Editing an antibody Fv against a Lactobacillus PqqD family protein

Let us begin with the starting design, an antibody Fv that sat with loops from both chains spread across its target, a PqqD family protein from Lactobacillus. Every structure and every verdict on binding here came from computation, and none from experiment.

The target sequence: MNFNSKLIKNPMYKIRSFNDQKYLFSSTKAYKINQTAAFVWDELSKSPTYDKLYTALIEEYKNTDQKILRDDLEALINTYIKIGAVMALGD

The starting design: VH: QVQLVQSGAEVKKPGASVKVSCKASGYTFTNYFMGWFRQAPGQGLEWIGDIDPEDGDTNYNEIFKGKATMTADTSTNTAYMELSSLRSEDTAVYYCSRRKYGLTFKYWGQGTLVTVSS VL: DIQMTQRPDSLSASVGDRVTMSCKSSQSLRISGENVNLLTWYQQKPGQPPKLLIYWASRRASGVPDRFSGSGSGTDFTFTISSLQPEDIATYYCQNTYTEIITFGQGTKVEIK

Predicted structure:
């Protein structure tokens, strides 16, 4: 992953909650997401680089091992890219 | 190198079924959606649908719902698309293609000609 | 569904000519607040699968010659071959990449005079 690439959300994806479960909705599907995924999705509204997004994640989750946060963030962003929810502008 | 190798040409009678395969290599099969497309002789491209090989989740063009069934076998890195109740207007070249850059399709199989004739 | 309309249906030009064609979408493909448009151009030579040329309206895929370019924004897009070569005989397709319901233009067939 290019850590300096700008990450942009696809505007067709939106977060909604049903019965205390958060979902990321596309035009055709709903993806179950957890609180961390939802936090990252909100931060993506700023069109950050990966490094800026990681910094925001560390600040939010100060009591979690930074290696775990880095690994989880990388997996999450790769999933968002795979499903078409996020685009990396340097890829 | 990314490669998508499709099964060979098929000749079928109306009412039969056909199952086209697309064997992927050179990348992690479960990391990318696979799309399926149709092109009738002398015509443009038509999207059939796509599949996430990781969990089998699919998107279908409404026209092909009930007509096409997409599956993926992660043990053989092979995607499949089956057409049922074939008619002569199903005669076409069928392509598989792997997504990249969002919903763009970068790597394409060589195509599989399916001929439906009585 | 987003309808994609290409013009012209076909064209003939000489080797070395500048060739342009258009693609119109029934709704905007632009990401608001960003200069990114979710439209793709493919080349398809006779008897071959499509080949990706341009993604996000203006970005050239790896290995694609510089003579191929894309421009436009919103609903109106242009694909250009700056100096037509004999190997550019093909049909060119635009594709909506804004929604998960994939749609293509009808194609523009390019021939050499």
């Amino acid at each position: 992953m290019n850590f300096n690439s700008k990450l942009i959300k696809n505007p067709m994806y939106k977060i909604r909650s049903f019965n205390d479960q958060k979902y990321l909705f596309s035009s055709t599907k709903a993806y179950k997401i957890n609180q961390t995924a939802a936090f990252v999705w909100d931060e993506l509204s700023k069109s950050p680089t990966y490094d800026k997004l990681y910094t925001a994640l560390i600040e939010e989750y100060k009591n979690t091992d930074q290696k775990i946060l880095r690994d989880d963030l990388e997996a999450l962003i790769n999933t968002y890219i795979k499903i078409g929810a996020v685009m990396a502008l340097g890829d | 190198q990314v490669q998508l190798v499709q099964s060979g040409a098929e000749v079928k009678k109306p009412g039969a079924s056909v199952k086209v395969s697309c064997k992927a290599s050179g990348y992690t099969f479960t990391n990318y959606f696979m799309g399926w497309f149709r092109q009738a002789p002398g015509q443009g491209l038509e999207w059939i649908g796509d599949i996430d090989p990781e969990d089998g989740d699919t998107n279908y063009n409404e026209i092909f719902k009930g007509k096409a069934t997409m599956t993926a076998d992660t043990s053989t890195n092979t995607a499949y698309m089956e057409l049922s109740s074939l008619r002569s207007e199903d005669t076409a070249v069928y392509y598989c293609s792997r997504r990249k850059y969002g919903l763009t399709f970068k790597y394409w199989g060589q195509g599989t000609l399916v001929t439906v004739s009585s | 569904d987003i309808q994609m309309t290409q013009r012209p249906d076909s064209l003939s030009a000489s080797v070395g000519d500048r060739v342009t064609m258009s693609c119109k979408s029934s709704q905007s493909l632009r990401i608001s607040g960003e200069n990114v448009n979710l439209l793709t151009w493919y080349q398809q030579k006779p008897g071959q699968p499509p080949k990706l040329l341009i993604y996000w309206a203006s970005r050239r895929a790896s290995g694609v010659p510089d003579r191929f370019s894309g421009s436009g924004s919103g609903t109106d897009f242009t694909f250009t071959i700056s100096s037509l070569q004999p190997e550019d005989i093909a049909t060119y397709y635009c594709q909506n990449t804004y929604t998960e319901i994939i749609t293509f233009g009808q194609g523009t067939k390019v021939e050499i005079k």

I will mark heavy-chain residues with H: and light-chain residues with L:, leaving target residues without a prefix. Numbering is sequential along each chain and follows no antibody scheme.

The heavy chain gathered around the target's K82, in a helix. H:D52 and H:E54 formed salt bridges with it, H:F33 lay against it and I83, H:R99 hydrogen-bonded to its backbone, and the backbone of H:T30 bonded to it too. CDR-H2 also reached T28 and K29, in a loop it shared with CDR-L3, where L:E100 hydrogen-bonded to Y13, S26 and T28. Otherwise the light chain mainly covered a nonpolar surface made of I8, P11, M12, M87 and L89.

1. With the edit H:D57N, in CDR-H2, predicted binding was essentially untouched. The aspartate had rested against K29 and formed a salt bridge with it, whereas the neutral asparagine only grazed that lysine. I infer that this charge pair contributed little on balance. The starting design remained the current lead.

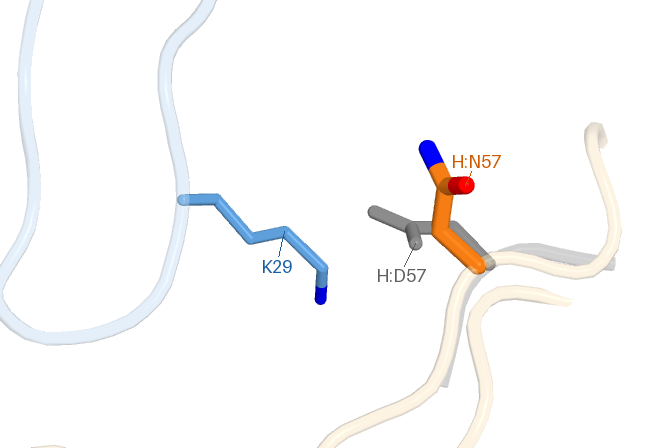
H:D57N is shown beside target K29, with the old side chain in gray, the new one in orange and the target residue in blue. Each close-up shows one of several predicted models, with close polar atoms joined by dashes; the description keeps to bonds found in a majority of the models.

2. In the H:T30D variant, modelled recognition of the target was about equal to that of the current lead. This CDR-H1 position bonded to K82 through its backbone, which aspartate could do just as threonine had. A hydrogen bond also appeared between L:R59 and the backbone of L89, without evident benefit, and the edit was set aside.

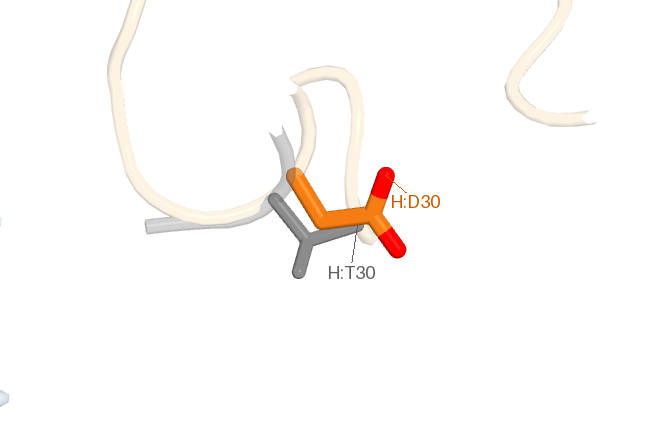
The H:T30D site is shown, with no target residue near enough to draw.

3. The H:N59T variant was expected to show stronger binding than the current lead. In CDR-H2, asparagine had hydrogen-bonded to T28, and threonine nestled against that residue instead, while H:D57 stopped leaning on K29. Threonine carries a methyl group beside its hydroxyl, so a compact, partly nonpolar contact may have suited T28 better than the amide did. This variant became the current lead.

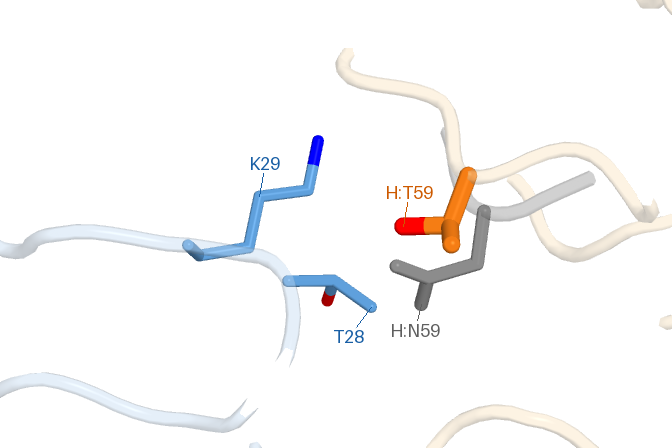
H:N59T is shown with target T28 and K29.

4. Making the edit H:N31R left computed binding much as it was. The CDR-H1 asparagine had only brushed K82, and the longer arginine brushed both N78 and K82 without settling against either. Extra reach and a positive charge apparently found no useful partner, and the edit was not kept.

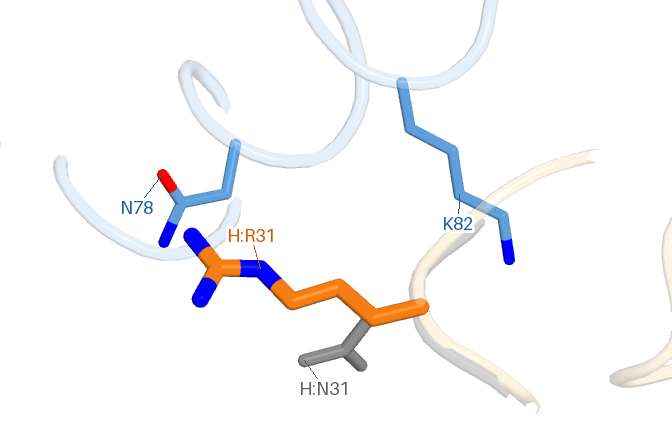
H:N31R is shown with target N78 and K82.

5. In the L:I31V variant, predicted recognition improved over the current lead. The CDR-L1 isoleucine had touched I8, P11 and M87, while valine, one carbon smaller, held on to P11 alone. Elsewhere, H:D57 settled back against K29. Perhaps the smaller side chain let the loop sit more comfortably, but the contacts do not really explain the gain. The edit was carried forward alongside H:N59T.

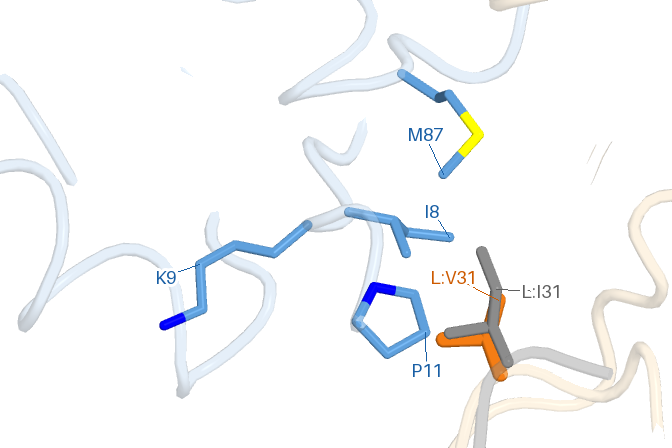
L:I31V is shown with target I8, K9, P11 and M87.

6. The H:G102V variant was expected to bind more weakly than the current lead. The CDR-H3 glycine had made no lasting contact with the target. Valine pressed against G84 and M87, while L:I101 lost its hold on T28. Notice that filling space did not help here: a branched side chain may have restricted the loop or nudged the target out of position. Glycine stayed.

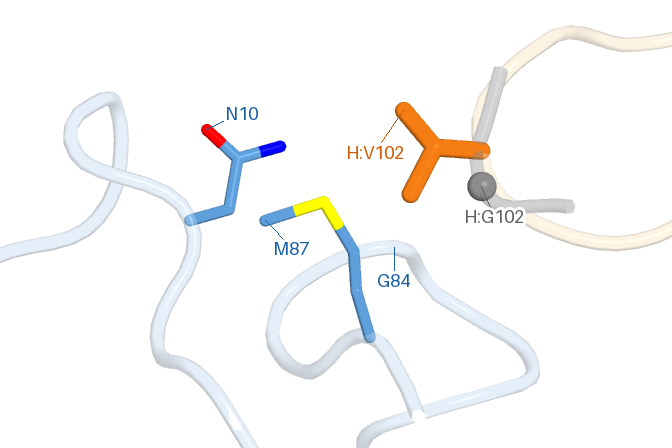
H:G102V is shown with target N10, G84 and M87.

7. With L:L38Y, predicted binding was severely compromised. Leucine at this CDR-L1 position had lain against M87. Tyrosine kept that contact and extended to N10, and L:V36 now met M87 as well. Those additions alone cannot account for so large a drop, though my guess is that the rigid ring and its hydroxyl fitted poorly in a space suited to leucine. The edit was dropped.

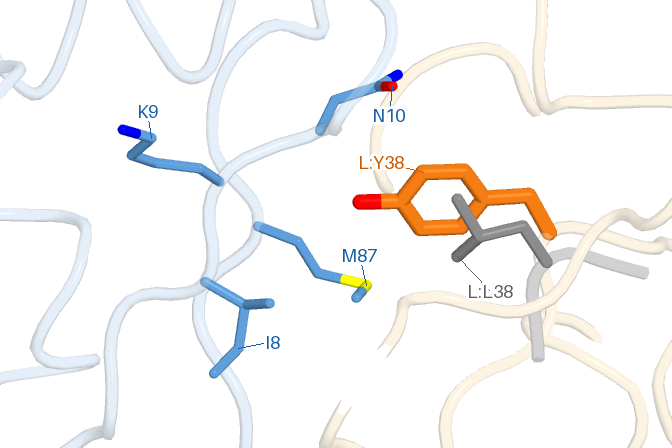
L:L38Y is shown with target I8, K9, N10 and M87.

8. In the L:I101V variant, computed recognition roughly matched that of the current lead. The CDR-L3 isoleucine had rested on T28, which the shorter valine scarcely reached, and H:D57 again eased away from K29. Neither contact seemed to carry much weight in this setting, and isoleucine was retained.

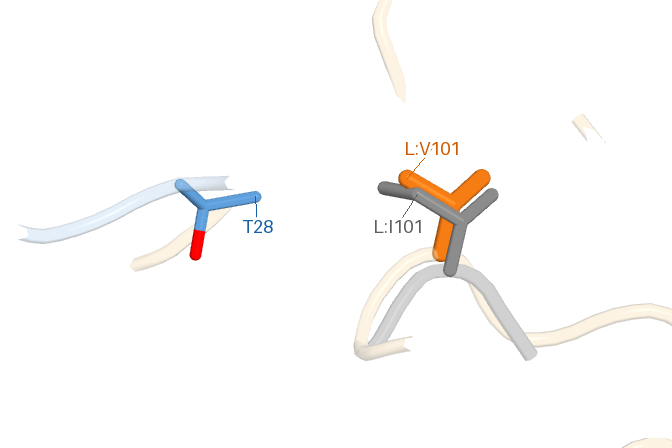
L:I101V is shown with target T28.

9. The variant combining H:T30E and H:T59W was expected to show weaker binding than the current lead. Glutamate preserved the backbone bond to K82. H:T59 had by now been both touching T28 and hydrogen-bonding to K29, and tryptophan covered both residues but gave up the bond. Also lost were the packing of H:D57 against K29, the backbone bond from H:T58 to K29, and the bond from H:R99 to the K82 backbone. The bulky indole plausibly displaced its neighbours, but neither edit was tested alone, so the blame remains uncertain. Both were discarded.

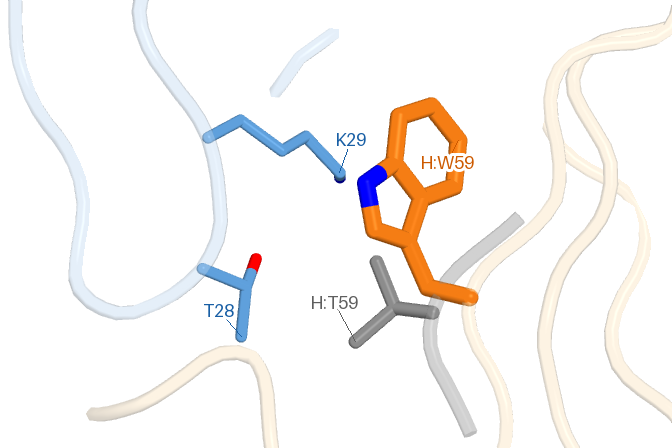
H:T59W is shown with target T28 and K29.

10. In the variant pairing H:Y101L with L:E100D, modelled recognition was better than in the current lead. In CDR-H3, leucine settled against D91, which tyrosine had only skimmed. In CDR-L3, aspartate gave up glutamate's hydrogen bond to Y13 but kept those to S26 and to the side chain and backbone of T28. It also bonded to the S27 backbone and lay snugly against T28. Meanwhile L:I101 gained contact with S27, and H:D57 ceased resting on K29. The shorter acid may have drawn this target loop closer, although the credit cannot be divided between the edits. Both entered the current lead.

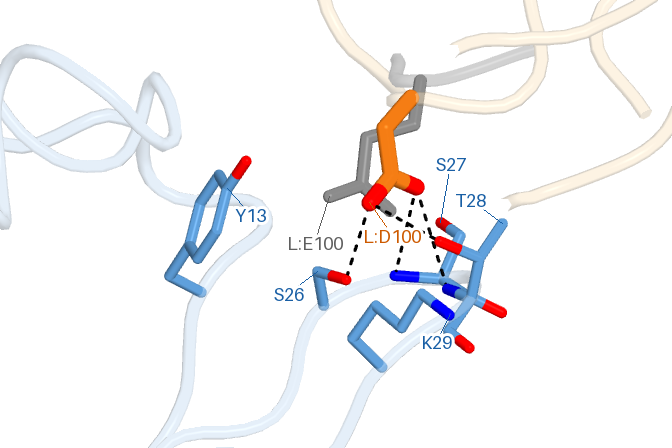
L:E100D is shown with target Y13, S26, S27, T28 and K29.

11. The L:D100S variant was predicted to bind far more weakly than the current lead. The aspartate's hydrogen-bond network vanished, leaving serine in only glancing contact with Y13, S26, S27 and T28. H:T59 lost its bond to K29 and L:I101 its contact with S27, and a contact gained between L:W56 and A88 did not compensate. Since glutamate and aspartate had both sustained a network, this loop's hydroxyls and backbone amides probably needed a carboxylate partner. Aspartate stayed.

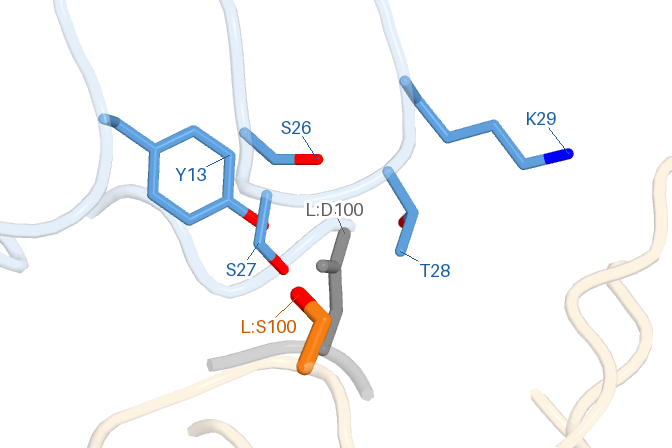
L:D100S is shown with target Y13, S26, S27, T28 and K29.

12. When L:I101V was made again, now next to L:D100, predicted binding was largely unaffected. Isoleucine had been lying against both S27 and T28, and valine managed only a faint touch on T28. The same answer in two backgrounds suggested that the extra carbon was dispensable. The current lead was unchanged.

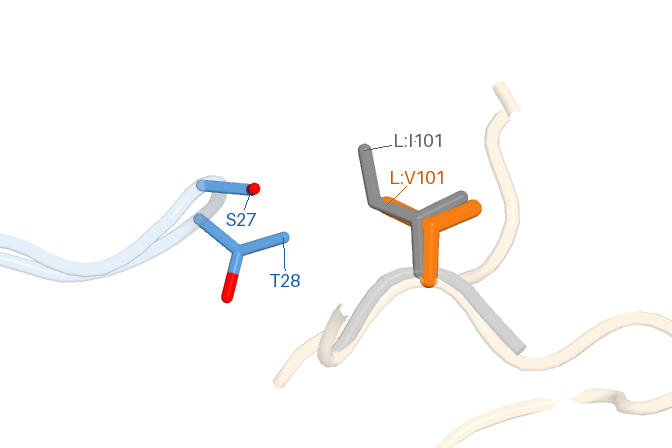
L:I101V is shown with target S27 and T28.

13. In the L:Y98L variant, computed recognition surpassed that of the current lead. At this CDR-L3 position, both residues made a backbone hydrogen bond to N10 and sat against P11 and M12, so the contacts offer no clear explanation. One possibility is that leucine matched this nonpolar patch without a ring and hydroxyl to accommodate. The edit was carried forward.

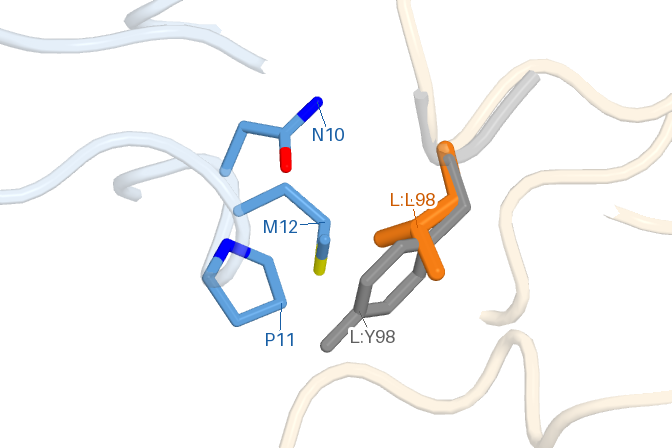
L:Y98L is shown with target N10, P11 and M12.

14. The L:I102T variant was expected to bind on par with the current lead. Neither side chain at this CDR-L3 position engaged the target consistently, which probably explains why added polarity mattered so little. H:L103 came to rest against G84, with no apparent advantage, and the edit was not adopted.

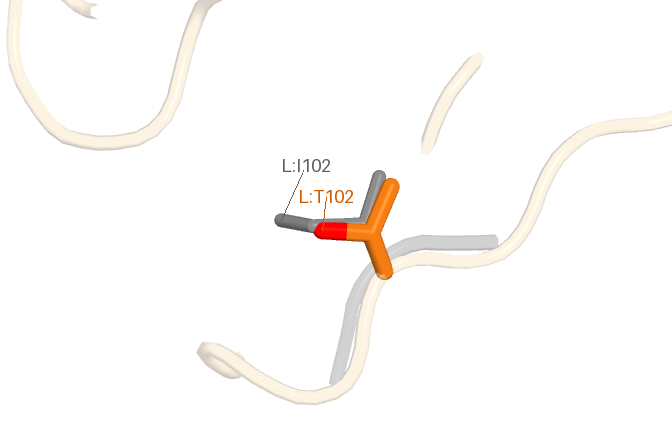
The L:I102T site is shown, with no target residue near enough to draw.

15. With H:R99E, modelled binding was badly compromised. The CDR-H3 arginine had hydrogen-bonded to the backbone of K82, whereas glutamate hardly met that residue, and L:D100 lost its bond to the S27 backbone. You might expect an acid to suit a nearby lysine, but the arginine's partner was presumably the carbonyl oxygen, which calls for a hydrogen-bond donor. Arginine was kept.

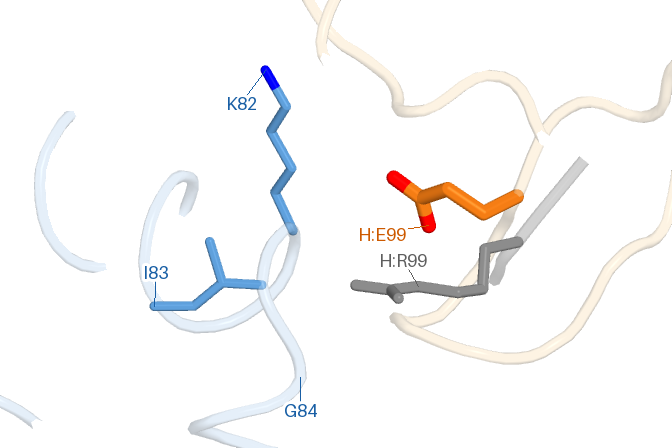
H:R99E is shown with target K82, I83 and G84.

16. In the H:R99M variant, predicted recognition was far poorer than in the current lead. Methionine likewise forfeited the backbone bond and merely grazed K82. H:L103 gained contact with G84, while L:V36 parted from I8. Because a neutral side chain also fared so badly, glutamate's negative charge was unlikely to be the whole story, and the loss of arginine's positive, hydrogen-donating group fitted both results. The current lead stood.

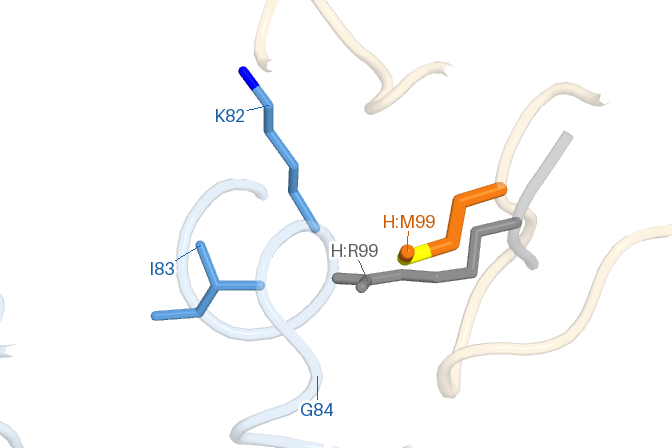
H:R99M is shown with target K82, I83 and G84.

That brings us to the best design overall, variant 13, which carried H:N59T, H:Y101L, L:I31V, L:Y98L and L:E100D. It was predicted to bind far better than the starting design, and its interface was modelled with confidence.

Its sequence: VH: QVQLVQSGAEVKKPGASVKVSCKASGYTFTNYFMGWFRQAPGQGLEWIGDIDPEDGDTTYNEIFKGKATMTADTSTNTAYMELSSLRSEDTAVYYCSRRKLGLTFKYWGQGTLVTVSS VL: DIQMTQRPDSLSASVGDRVTMSCKSSQSLRVSGENVNLLTWYQQKPGQPPKLLIYWASRRASGVPDRFSGSGSGTDFTFTISSLQPEDIATYYCQNTLTDIITFGQGTKVEIK

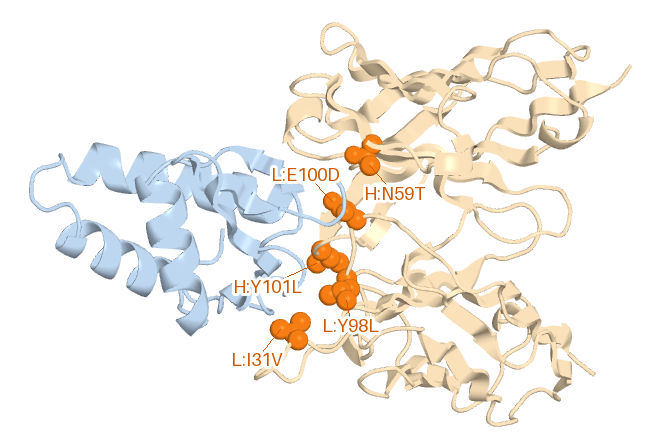
The whole final complex is shown with the target in pale blue, the binder in pale orange and the side chains that differ from the start as orange spheres.

So what did this target want from a binder? The predictions favored two polar anchors above all: arginine at H:99 for the K82 backbone, and a carboxylate at L:100 for the loop from S26 to T28, with aspartate doing best in company with leucine at H:101. Around them, they favored compact side chains: threonine at H:59 for T28 and K29, valine at L:31 for P11, leucine at L:98 for P11 and M12, and leucine at L:38 for M87. The contacts of H:F33, H:D52 and H:E54 with K82 persisted, as did those of L:E34 with K6 and L:W56 with M87 and L89, although no edit tested them.

The predictions argued against removing either anchor, putting tyrosine at L:38 or replacing the glycine at H:102 with valine, and less certainly against tryptophan at H:59. On this surface, they tended to favor modest side chains and well-placed hydrogen bonds over simply touching more of the target.